# Side-chain changes in a minibinder for Mycobacterium tryptophanase

The binder covered a largely helical surface of Mycobacterium tryptophanase, made up of an exposed tryptophan and a neighboring helix that ends in a glycine and a valine. The starting design was a helical minibinder of 73 residues.

Target sequence: MVHDEELKLAWALAGFAEPYLNTVERTNIHVRIGVGETFSAICSLITRIVREGAPLPADLVAALTDWLHGYAGTEDEPRLRELIDHMKSAVRHTPTTPSERDYRWG

Starting binder: MSELEELEEEEYEETAEELGELISSFIKKNEKVLSKKDADKLKKIREKGKITEEDYKEISEIVREILERAINQ

Co-folded model of the target and the binder:
């Protein structure tokens, strides 16, 4: 169950990242996920997404955040959190918080 | 983000060699769900001296089918 969520996440990220990957890169990512190297694949994908500045959908950012909670206390967690925080910063270029000011009162 | 080049994207030839090893692992790991026809296709591509773009697409398609089947269960 739980490791199936990591597979689903890796696959969703690979789908999002396809426009930024050439055929060779895409095939390598697909096969890595297929051999069960889902953690490594996710790390590679988020690194690429951050490098491209790609606007990752909020659902996937939330899924990554939840996924990383499963690795709390691990040696890799601080670096991965930094990368995910970079994604959140890129997404927030367009303010989504004015809801407090404009939605419910205006 | 100086650590972004993790995927070894610099050289297709090196990537193709690494892919051959990954294909072998994929076949072994998915032996029980991978059709003999698809397994033979992957082995044939792996043994080629030069892997074409169409070969990469065929590999990706076979892998995608297996993964999507697993995910949709």
């Amino acid at each position: 169950m739980v490791h199936d969520e990591e597979l689903k996440l890796a696959w969703a990220l690979a789908g999002f990242a396809e426009p930024y990957l050439n055929t060779v890169e895409r095939t390598n990512i697909h096969v890595r996920i297929g051999v069960g190297e889902t953690f490594s694949a996710i790390c590679s994908l988020i690194t690429r997404i951050v490098r491209e500045g790609a606007p990752l959908p909020a659902d996937l950012v939330a899924a990554l955040t939840d996924w990383l909670h499963g690795y709390a206390g691990t040696e890799d967690e601080p670096r991965l959190r930094e990368l995910i925080d970079h994604m959140k910063s890129a997404v927030r270029h367009t303010p989504t918080t004015p809801s407090e000011r404009d939605y419910r009162w205006g | 983000m100086s650590e972004l080049e993790e995927l070894e994207e610099e050289e297709y030839e090196e990537t193709a060699e690494e892919l051959g090893e990954l294909i072998s692992s994929f076949i072994k790991k998915n032996e029980k769900v991978l059709s003999k026809k698809d397994a033979d296709k992957l082995k044939k591509i792996r043994e080629k001296g030069k892997i074409t773009e169409e070969d990469y697409k065929e590999i990706s398609e076979i892998v995608r089918e297996i993964l999507e089947r697993a995910i949709n269960q």

All structures were predicted, and every effect came from comparing computed interfaces, with nothing measured. Each mutant was built on the best design so far, called the template.

## The long contact face

Mutant 1 changed binder lysine 57 to arginine and glutamate 68 to phenylalanine. The lysine had grazed target Thr23, and the glutamate had rested against target Trp11. The mutant scored below the template. Arg57 remained marginal, while Phe68 made no lasting contact, so losing that hold on the tryptophan may have been the cost.

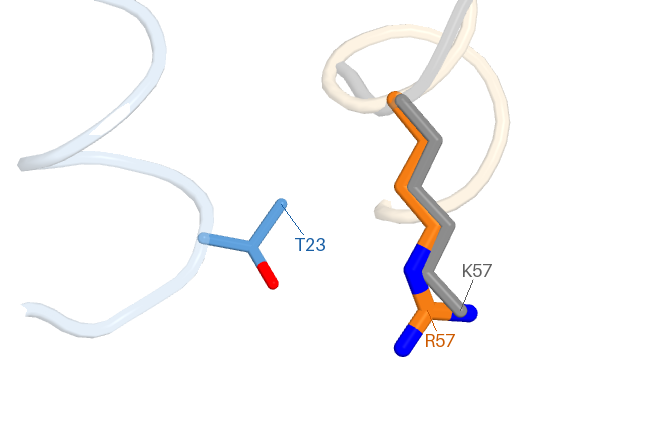
Lysine 57 to arginine beside target Thr23, with the old side chain gray, the new one orange and the target blue. These views use one predicted model apiece and draw its polar contacts as dashes; the description keeps to bonds found in a majority of the models.

Mutant 2 changed leucine 7 to aspartate, glutamate 9 to aspartate, tyrosine 56 to leucine and leucine 67 to methionine. Only the latter two had engaged the target, position 56 at Thr23, Val24 and Thr27, and position 67 at Trp11, Ile33 and Gly34. Predicted affinity was essentially unchanged. Both replacements kept those partners, suggesting that these sites accept more than one hydrophobic shape.

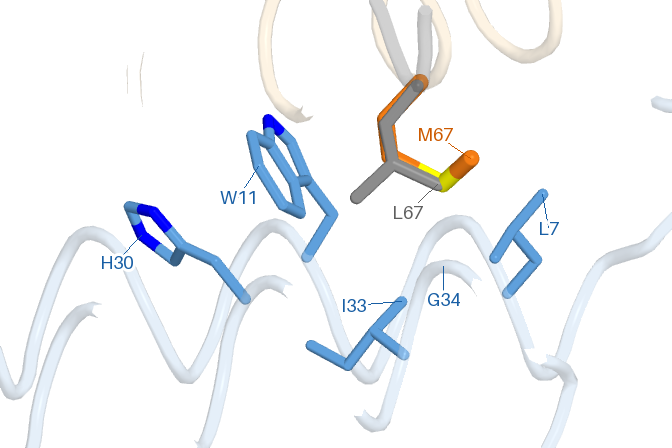
Leucine 67 to methionine near target Trp11, Ile33 and Gly34.

## The end of the target helix

Mutant 3 combined glutamate 9 to serine, leucine 22 to aspartate, phenylalanine 26 to valine and alanine 70 to phenylalanine. The glutamate had been free and the alanine barely reached target Leu7. The leucine had covered target Val31 and Arg32, and the phenylalanine Gly34 and Val35. The modelled interaction got weaker. The binder shifted, Asp22 lost target Arg32, and Val26 made only glancing contacts, although Phe70 reached target Asp4 and Leu7. Trading large nonpolar side chains for a charge and a shorter branch probably left the valines poorly covered.

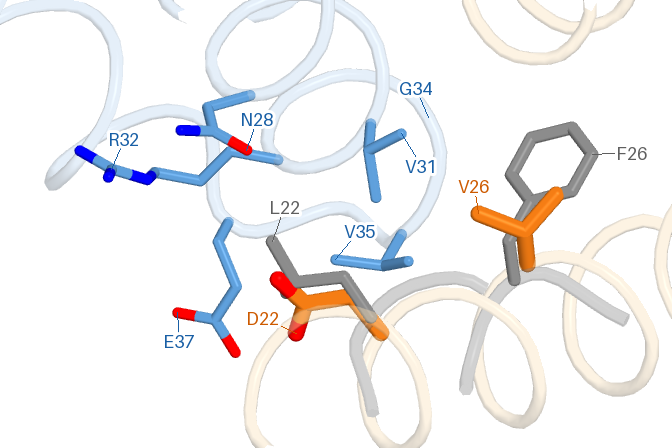
Leucine 22 to aspartate and phenylalanine 26 to valine near target Val31, Arg32, Gly34 and Val35.

In mutant 4, lysine 29 to arginine accompanied asparagine 30 to histidine. The lysine had lain against target Val35, and the asparagine had hydrogen-bonded to the backbone of target Gly34. Predicted affinity was higher, and this mutant became the template. Binder His30 preserved the bond, while Arg29 kept the packing and added a bond to the target Val35 backbone. Helix ends expose carbonyl oxygens, which plausibly suited arginine's hydrogen-bond donors.

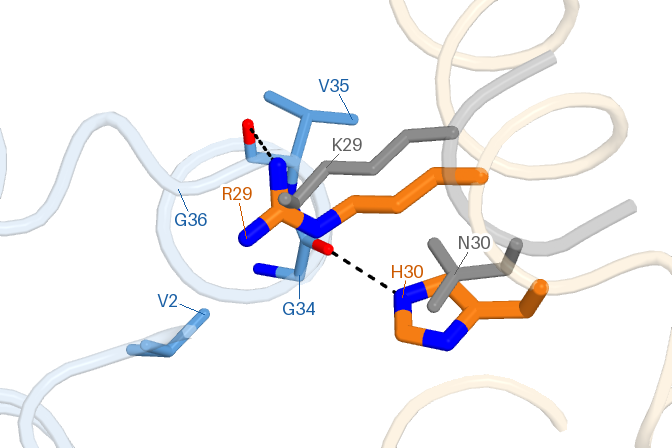
Lysine 29 to arginine and asparagine 30 to histidine beside target Gly34 and Val35.

## The middle of the interface

Mutant 5 changed glutamate 6 to glycine, away from the interface, and isoleucine 59 to valine, where the binder met target Thr27. It scored level with the template. Val59 still reached the threonine, so the extra carbon seemed dispensable.

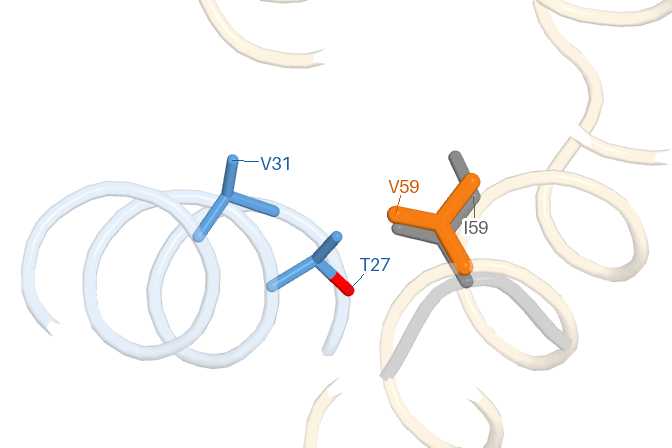
Isoleucine 59 to valine near target Thr27 and Val31.

Mutant 6 carried tyrosine 12 to phenylalanine, threonine 15 to glutamate, tyrosine 56 to phenylalanine and leucine 67 to isoleucine. The first three had all touched target Val24, with position 15 also meeting Asn28 and position 56 Thr27. The leucine had lain on target Trp11, Ile33 and Gly34. The modelled interaction held steady. Positions 12 and 15 loosened, while Phe56 and Ile67 retained their partners. Position 56 bonded to target Thr27 through backbone, which would explain why its hydroxyl was expendable.

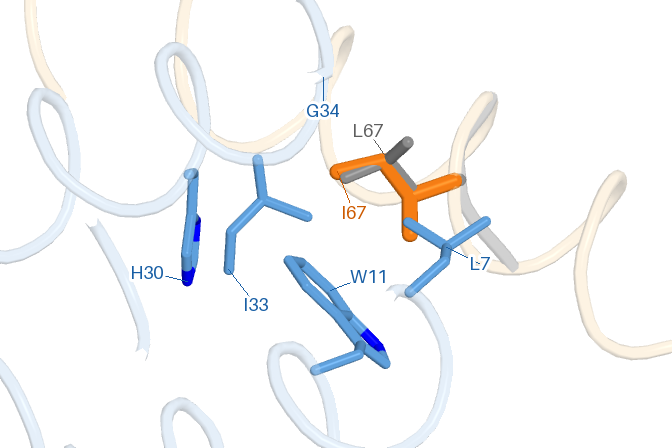
Leucine 67 to isoleucine among target Trp11, His30, Ile33 and Gly34.

Mutant 7 changed tyrosine 12 to phenylalanine, tyrosine 56 to lysine, isoleucine 59 to valine and arginine 64 to glutamate. In the target, these had contacted Val24, Val24 and Thr27, Thr27, and Trp11, respectively. Predicted affinity was lower. Phe12 moved to a patch including target Leu21, Ile29 and Leu45, Glu64 formed a salt bridge with target Arg26, and binder Leu19 left target Val31. Because Phe12 and Val59 had been tolerated before, the charge changes were likelier causes, though the contacts did not settle this.

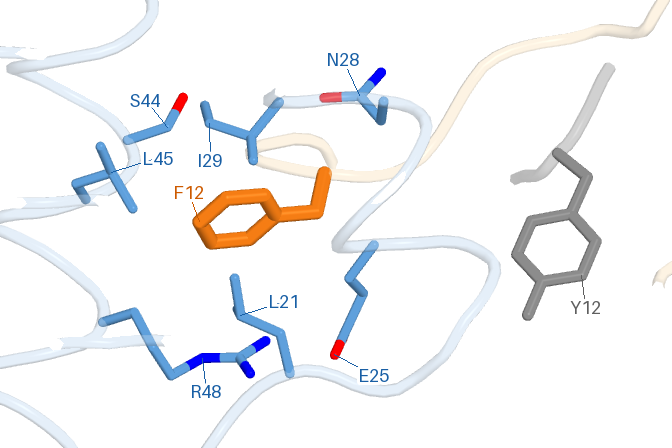
Tyrosine 12 to phenylalanine near target Leu21, Ile29 and Leu45, with the old binder laid onto the new pose.

## Around target Val31 and Trp11

Mutant 8 joined leucine 19 to valine, leucine 22 to phenylalanine, arginine 64 to tyrosine and isoleucine 71 to phenylalanine. Both leucines had touched target Val31, the arginine Trp11, and the isoleucine Leu7, Lys8 and Trp11. It scored far below the template. No reliable binding arrangement emerged. Three new rings may have crowded the interface, but none could be singled out.

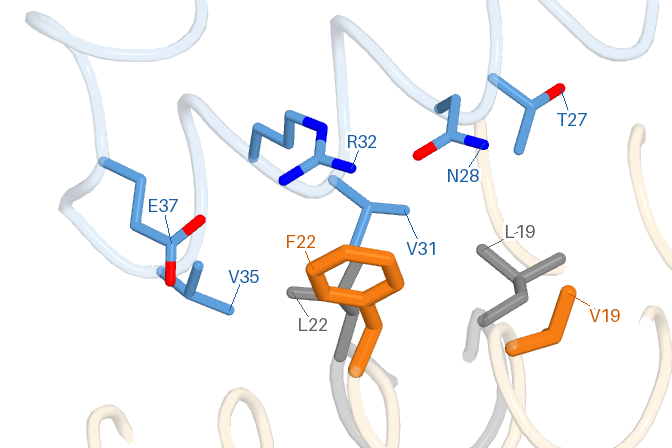
Leucine 22 to phenylalanine and leucine 19 to valine near target Val31 and Arg32.

Mutant 9 paired leucine 19 to valine, at target Val31, with leucine 67 to tyrosine, at target Trp11, Ile33 and Gly34. The modelled interaction weakened. Val19 moved to target Thr27 and Asn28, while Tyr67 touched only target Leu7 and Trp11. New polar contacts appeared elsewhere, but the ring seemingly fitted poorly where aliphatic side chains had bridged the two target helices.

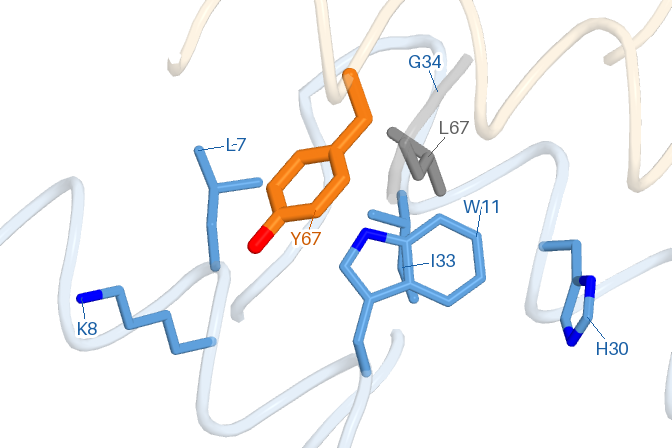
Leucine 67 to tyrosine near target Leu7, Trp11, Ile33 and Gly34.

Mutant 10 comprised tyrosine 56 to phenylalanine, serine 60 to leucine, leucine 67 to isoleucine and glutamate 68 to arginine. Positions 56 and 67 had held the contacts described for mutant 6, while the serine had hydrogen-bonded to target His30 and the glutamate to target Trp11. The mutant scored above the template and replaced it. Both hydrogen bonds disappeared, but Leu60 spread across target Arg26, Thr27 and His30, and Arg68 lay against target Trp11. Binder Ile67 and Arg64 also gained target His30. Broader packing there was a plausible reason, although no mutation was isolated.

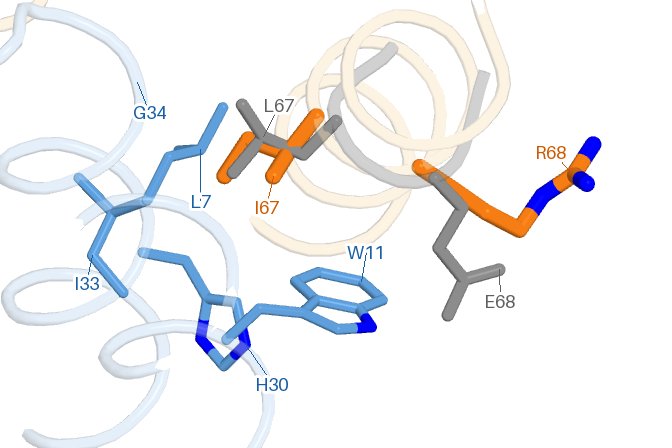
Leucine 67 to isoleucine and glutamate 68 to arginine near target Trp11 and His30.

Mutant 11 changed leucine 19 to phenylalanine, leucine 22 to phenylalanine, isoleucine 23 to leucine and lysine 57 to glutamine. Position 22 had covered target Val31 and Arg32, while positions 19 and 23 skimmed Val31 and position 57 skimmed Thr23. Predicted affinity was much lower. The model could not place the binder with confidence. Phe22 was shared with mutant 8, hinting at limited room there without proving it.

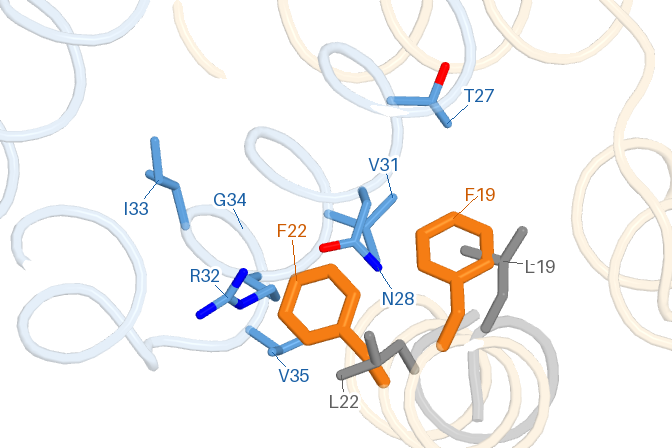
Leucine 22 to phenylalanine and leucine 19 to phenylalanine near target Val31 and Arg32, with the mutant laid onto the earlier pose.

## The binder's C-terminal end and second helix

Mutant 12 combined isoleucine 66 to threonine with isoleucine 71 to leucine. The former had no steady target partner, whereas the latter had met target Leu7, Lys8 and Trp11. The modelled interaction became much weaker. Leu71 lost all three, and binder Glu53, Arg64 and Ile67 each lost a contact, suggesting a disturbance along the whole helix.

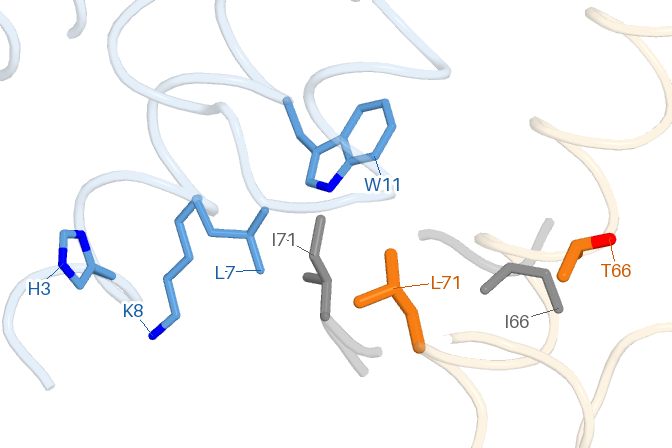
Isoleucine 71 to leucine and isoleucine 66 to threonine near target Leu7, Lys8 and Trp11.

Mutant 13 took the same isoleucine 71 to leucine with glutamate 5 to glycine, at a position off the interface. Predicted affinity hardly moved. Leu71 now kept all three partners. This implicated Thr66 in mutant 12, perhaps because a polar residue there unsettled the binder's own packing.

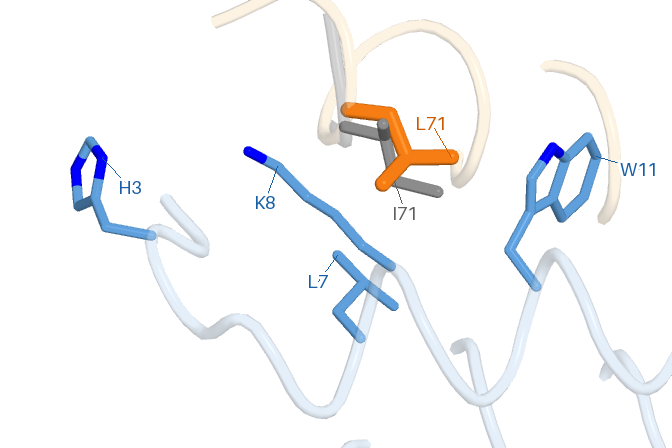
Isoleucine 71 to leucine beside target Leu7, Lys8 and Trp11.

Mutant 14 changed leucine 7 to phenylalanine, glutamate 14 to glutamine, leucine 19 to glutamate and phenylalanine 26 to leucine. The first two had been clear of the target, position 19 had brushed Val31, and position 26 had covered Gly34 and Val35. It scored well below the template. Leu26 kept both partners, and Glu19 only grazed target Thr27 and Asn28. The contacts did not explain so large a drop, though a charge at position 19 may have disrupted nonpolar packing.

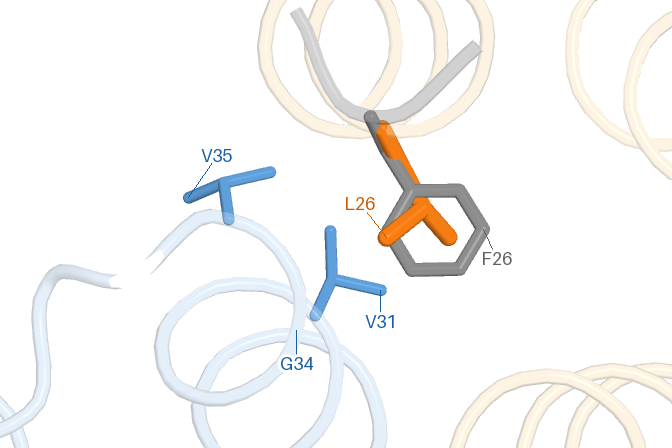
Phenylalanine 26 to leucine near target Val31, Gly34 and Val35.

In mutant 15, alanine 70 to valine altered a residue without steady contacts, and isoleucine 71 to leucine again altered the partner of target Leu7, Lys8 and Trp11. The score was comparable to the template's. Leu71 held its place, and Val70 only just reached target Leu7, apparently adding little.

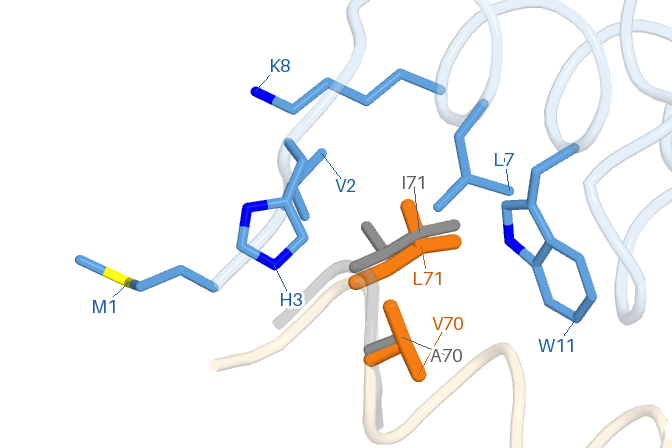
Isoleucine 71 to leucine and alanine 70 to valine near target Leu7, Lys8 and Trp11.

Mutant 16 paired isoleucine 67 to proline with alanine 70 to isoleucine. Unlike the alanine, the old isoleucine had been well engaged, spanning target Trp11, His30, Ile33 and Gly34. Predicted affinity fell sharply. Pro67 retained only the tryptophan, binder Arg64 lost it, and Ile70 found no partner. Proline lacks a backbone hydrogen-bond donor and probably distorted the helix.

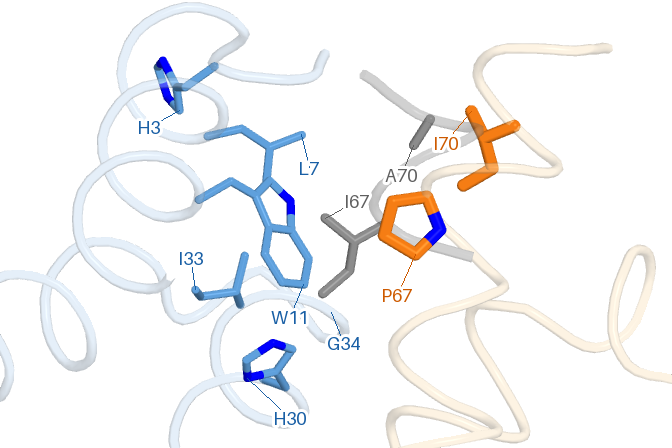
Isoleucine 67 to proline and alanine 70 to isoleucine near target Trp11, His30, Ile33 and Gly34.

## The edges of the interface

Mutant 17 carried glutamate 3 to lysine, glutamate 53 to lysine, phenylalanine 56 to valine and alanine 70 to valine. Positions 3 and 70 had been unengaged, position 53 had hydrogen-bonded to target Thr23, and position 56 had lain on target Val24 and Thr27. The modelled interaction was weaker. Val56 kept its partners and added target Thr23, but Lys53 lost contact. Lysine cannot accept a hydrogen bond as glutamate does, which may account for the decline.

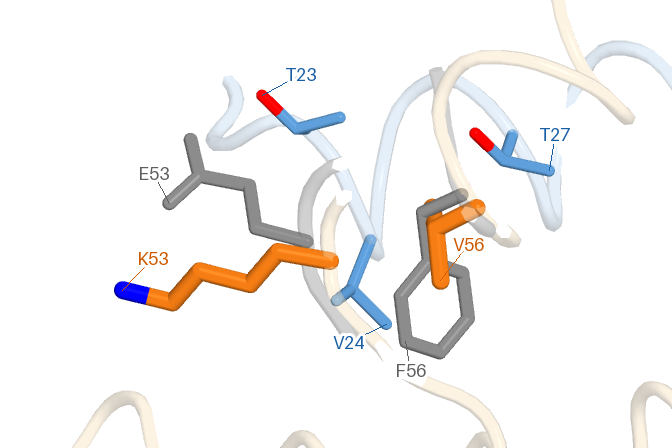
Phenylalanine 56 to valine and glutamate 53 to lysine near target Thr23, Val24 and Thr27.

Mutant 18 changed glutamate 8 to tyrosine and glutamate 14 to alanine, neither of which had steadily touched the target. Predicted affinity stayed about the same. Tyr8 packed against and hydrogen-bonded to target Arg48, and Ala14 skimmed target Asn28. These peripheral contacts were perhaps too exposed to matter.

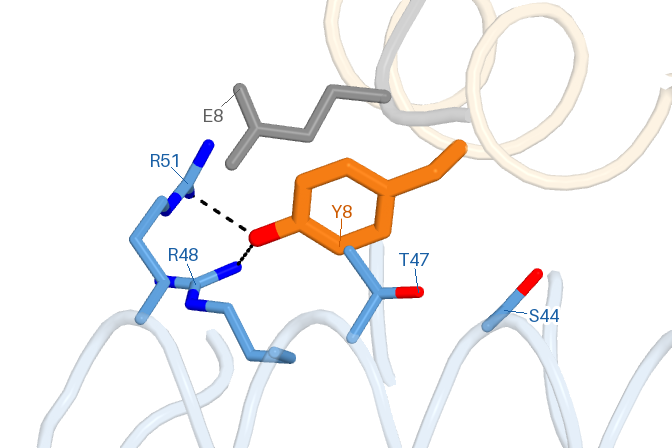
Glutamate 8 to tyrosine near target Arg48 and Arg51.

Mutant 19 combined histidine 30 to asparagine, at the bond to the target Gly34 backbone, with alanine 70 to valine, at a position without steady contact. It scored on a par with the template. Asn30 made the same bond, and Val70 met target Leu7. This suggested that Arg29 had supplied most of the gain in mutant 4.

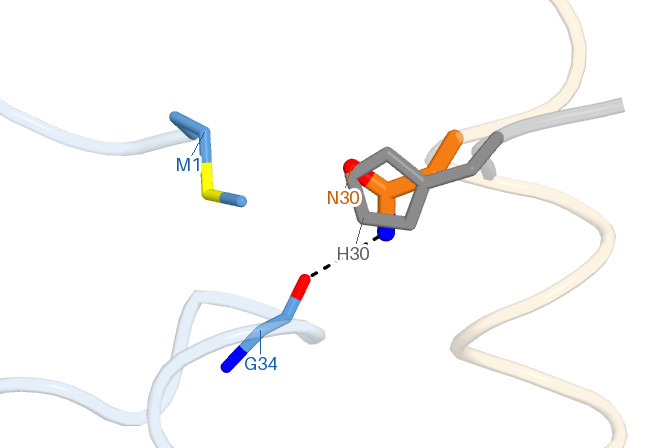
Histidine 30 to asparagine beside target Gly34.

## The resulting complex

The best design was mutant 10, which scored above the start and had a confidently predicted interface. It carried Arg29 and His30 from mutant 4, together with Phe56, Leu60, Ile67 and Arg68.

Final binder: MSELEELEEEEYEETAEELGELISSFIKRHEKVLSKKDADKLKKIREKGKITEEDFKEILEIVREIIRRAINQ

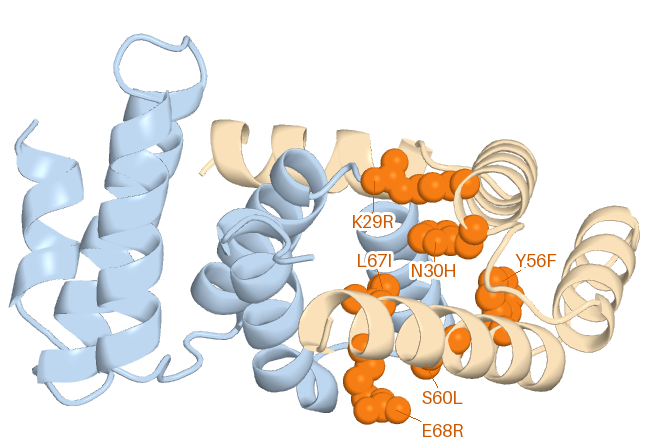
The final complex, with the target pale blue, the binder pale orange and side chains that differ from the start as orange spheres.

The predictions favored broad nonpolar coverage of target Trp11 and the helix from Thr23 to Val35. On the binder, this meant leucine at 22, phenylalanine at 26, leucine or an aromatic residue at 56, and aliphatic side chains at 59, 60, 63, 67 and 71. Arginines at 64 and 68 flanked the tryptophan, the former also pairing with target Glu18. Polar anchors were favored at either end, with binder Glu53 at target Thr23, and Arg29 plus histidine or asparagine at 30 on the backbone of target Gly34 and Val35.

The predictions disfavored mutants with proline or tyrosine at binder position 67, phenylalanine at 22 or 68, threonine at 66, lysine at 53 or 56, or aspartate at 22, as well as every mutant that replaced Leu19. Each of these came with other mutations, so the individual warnings remain inferences.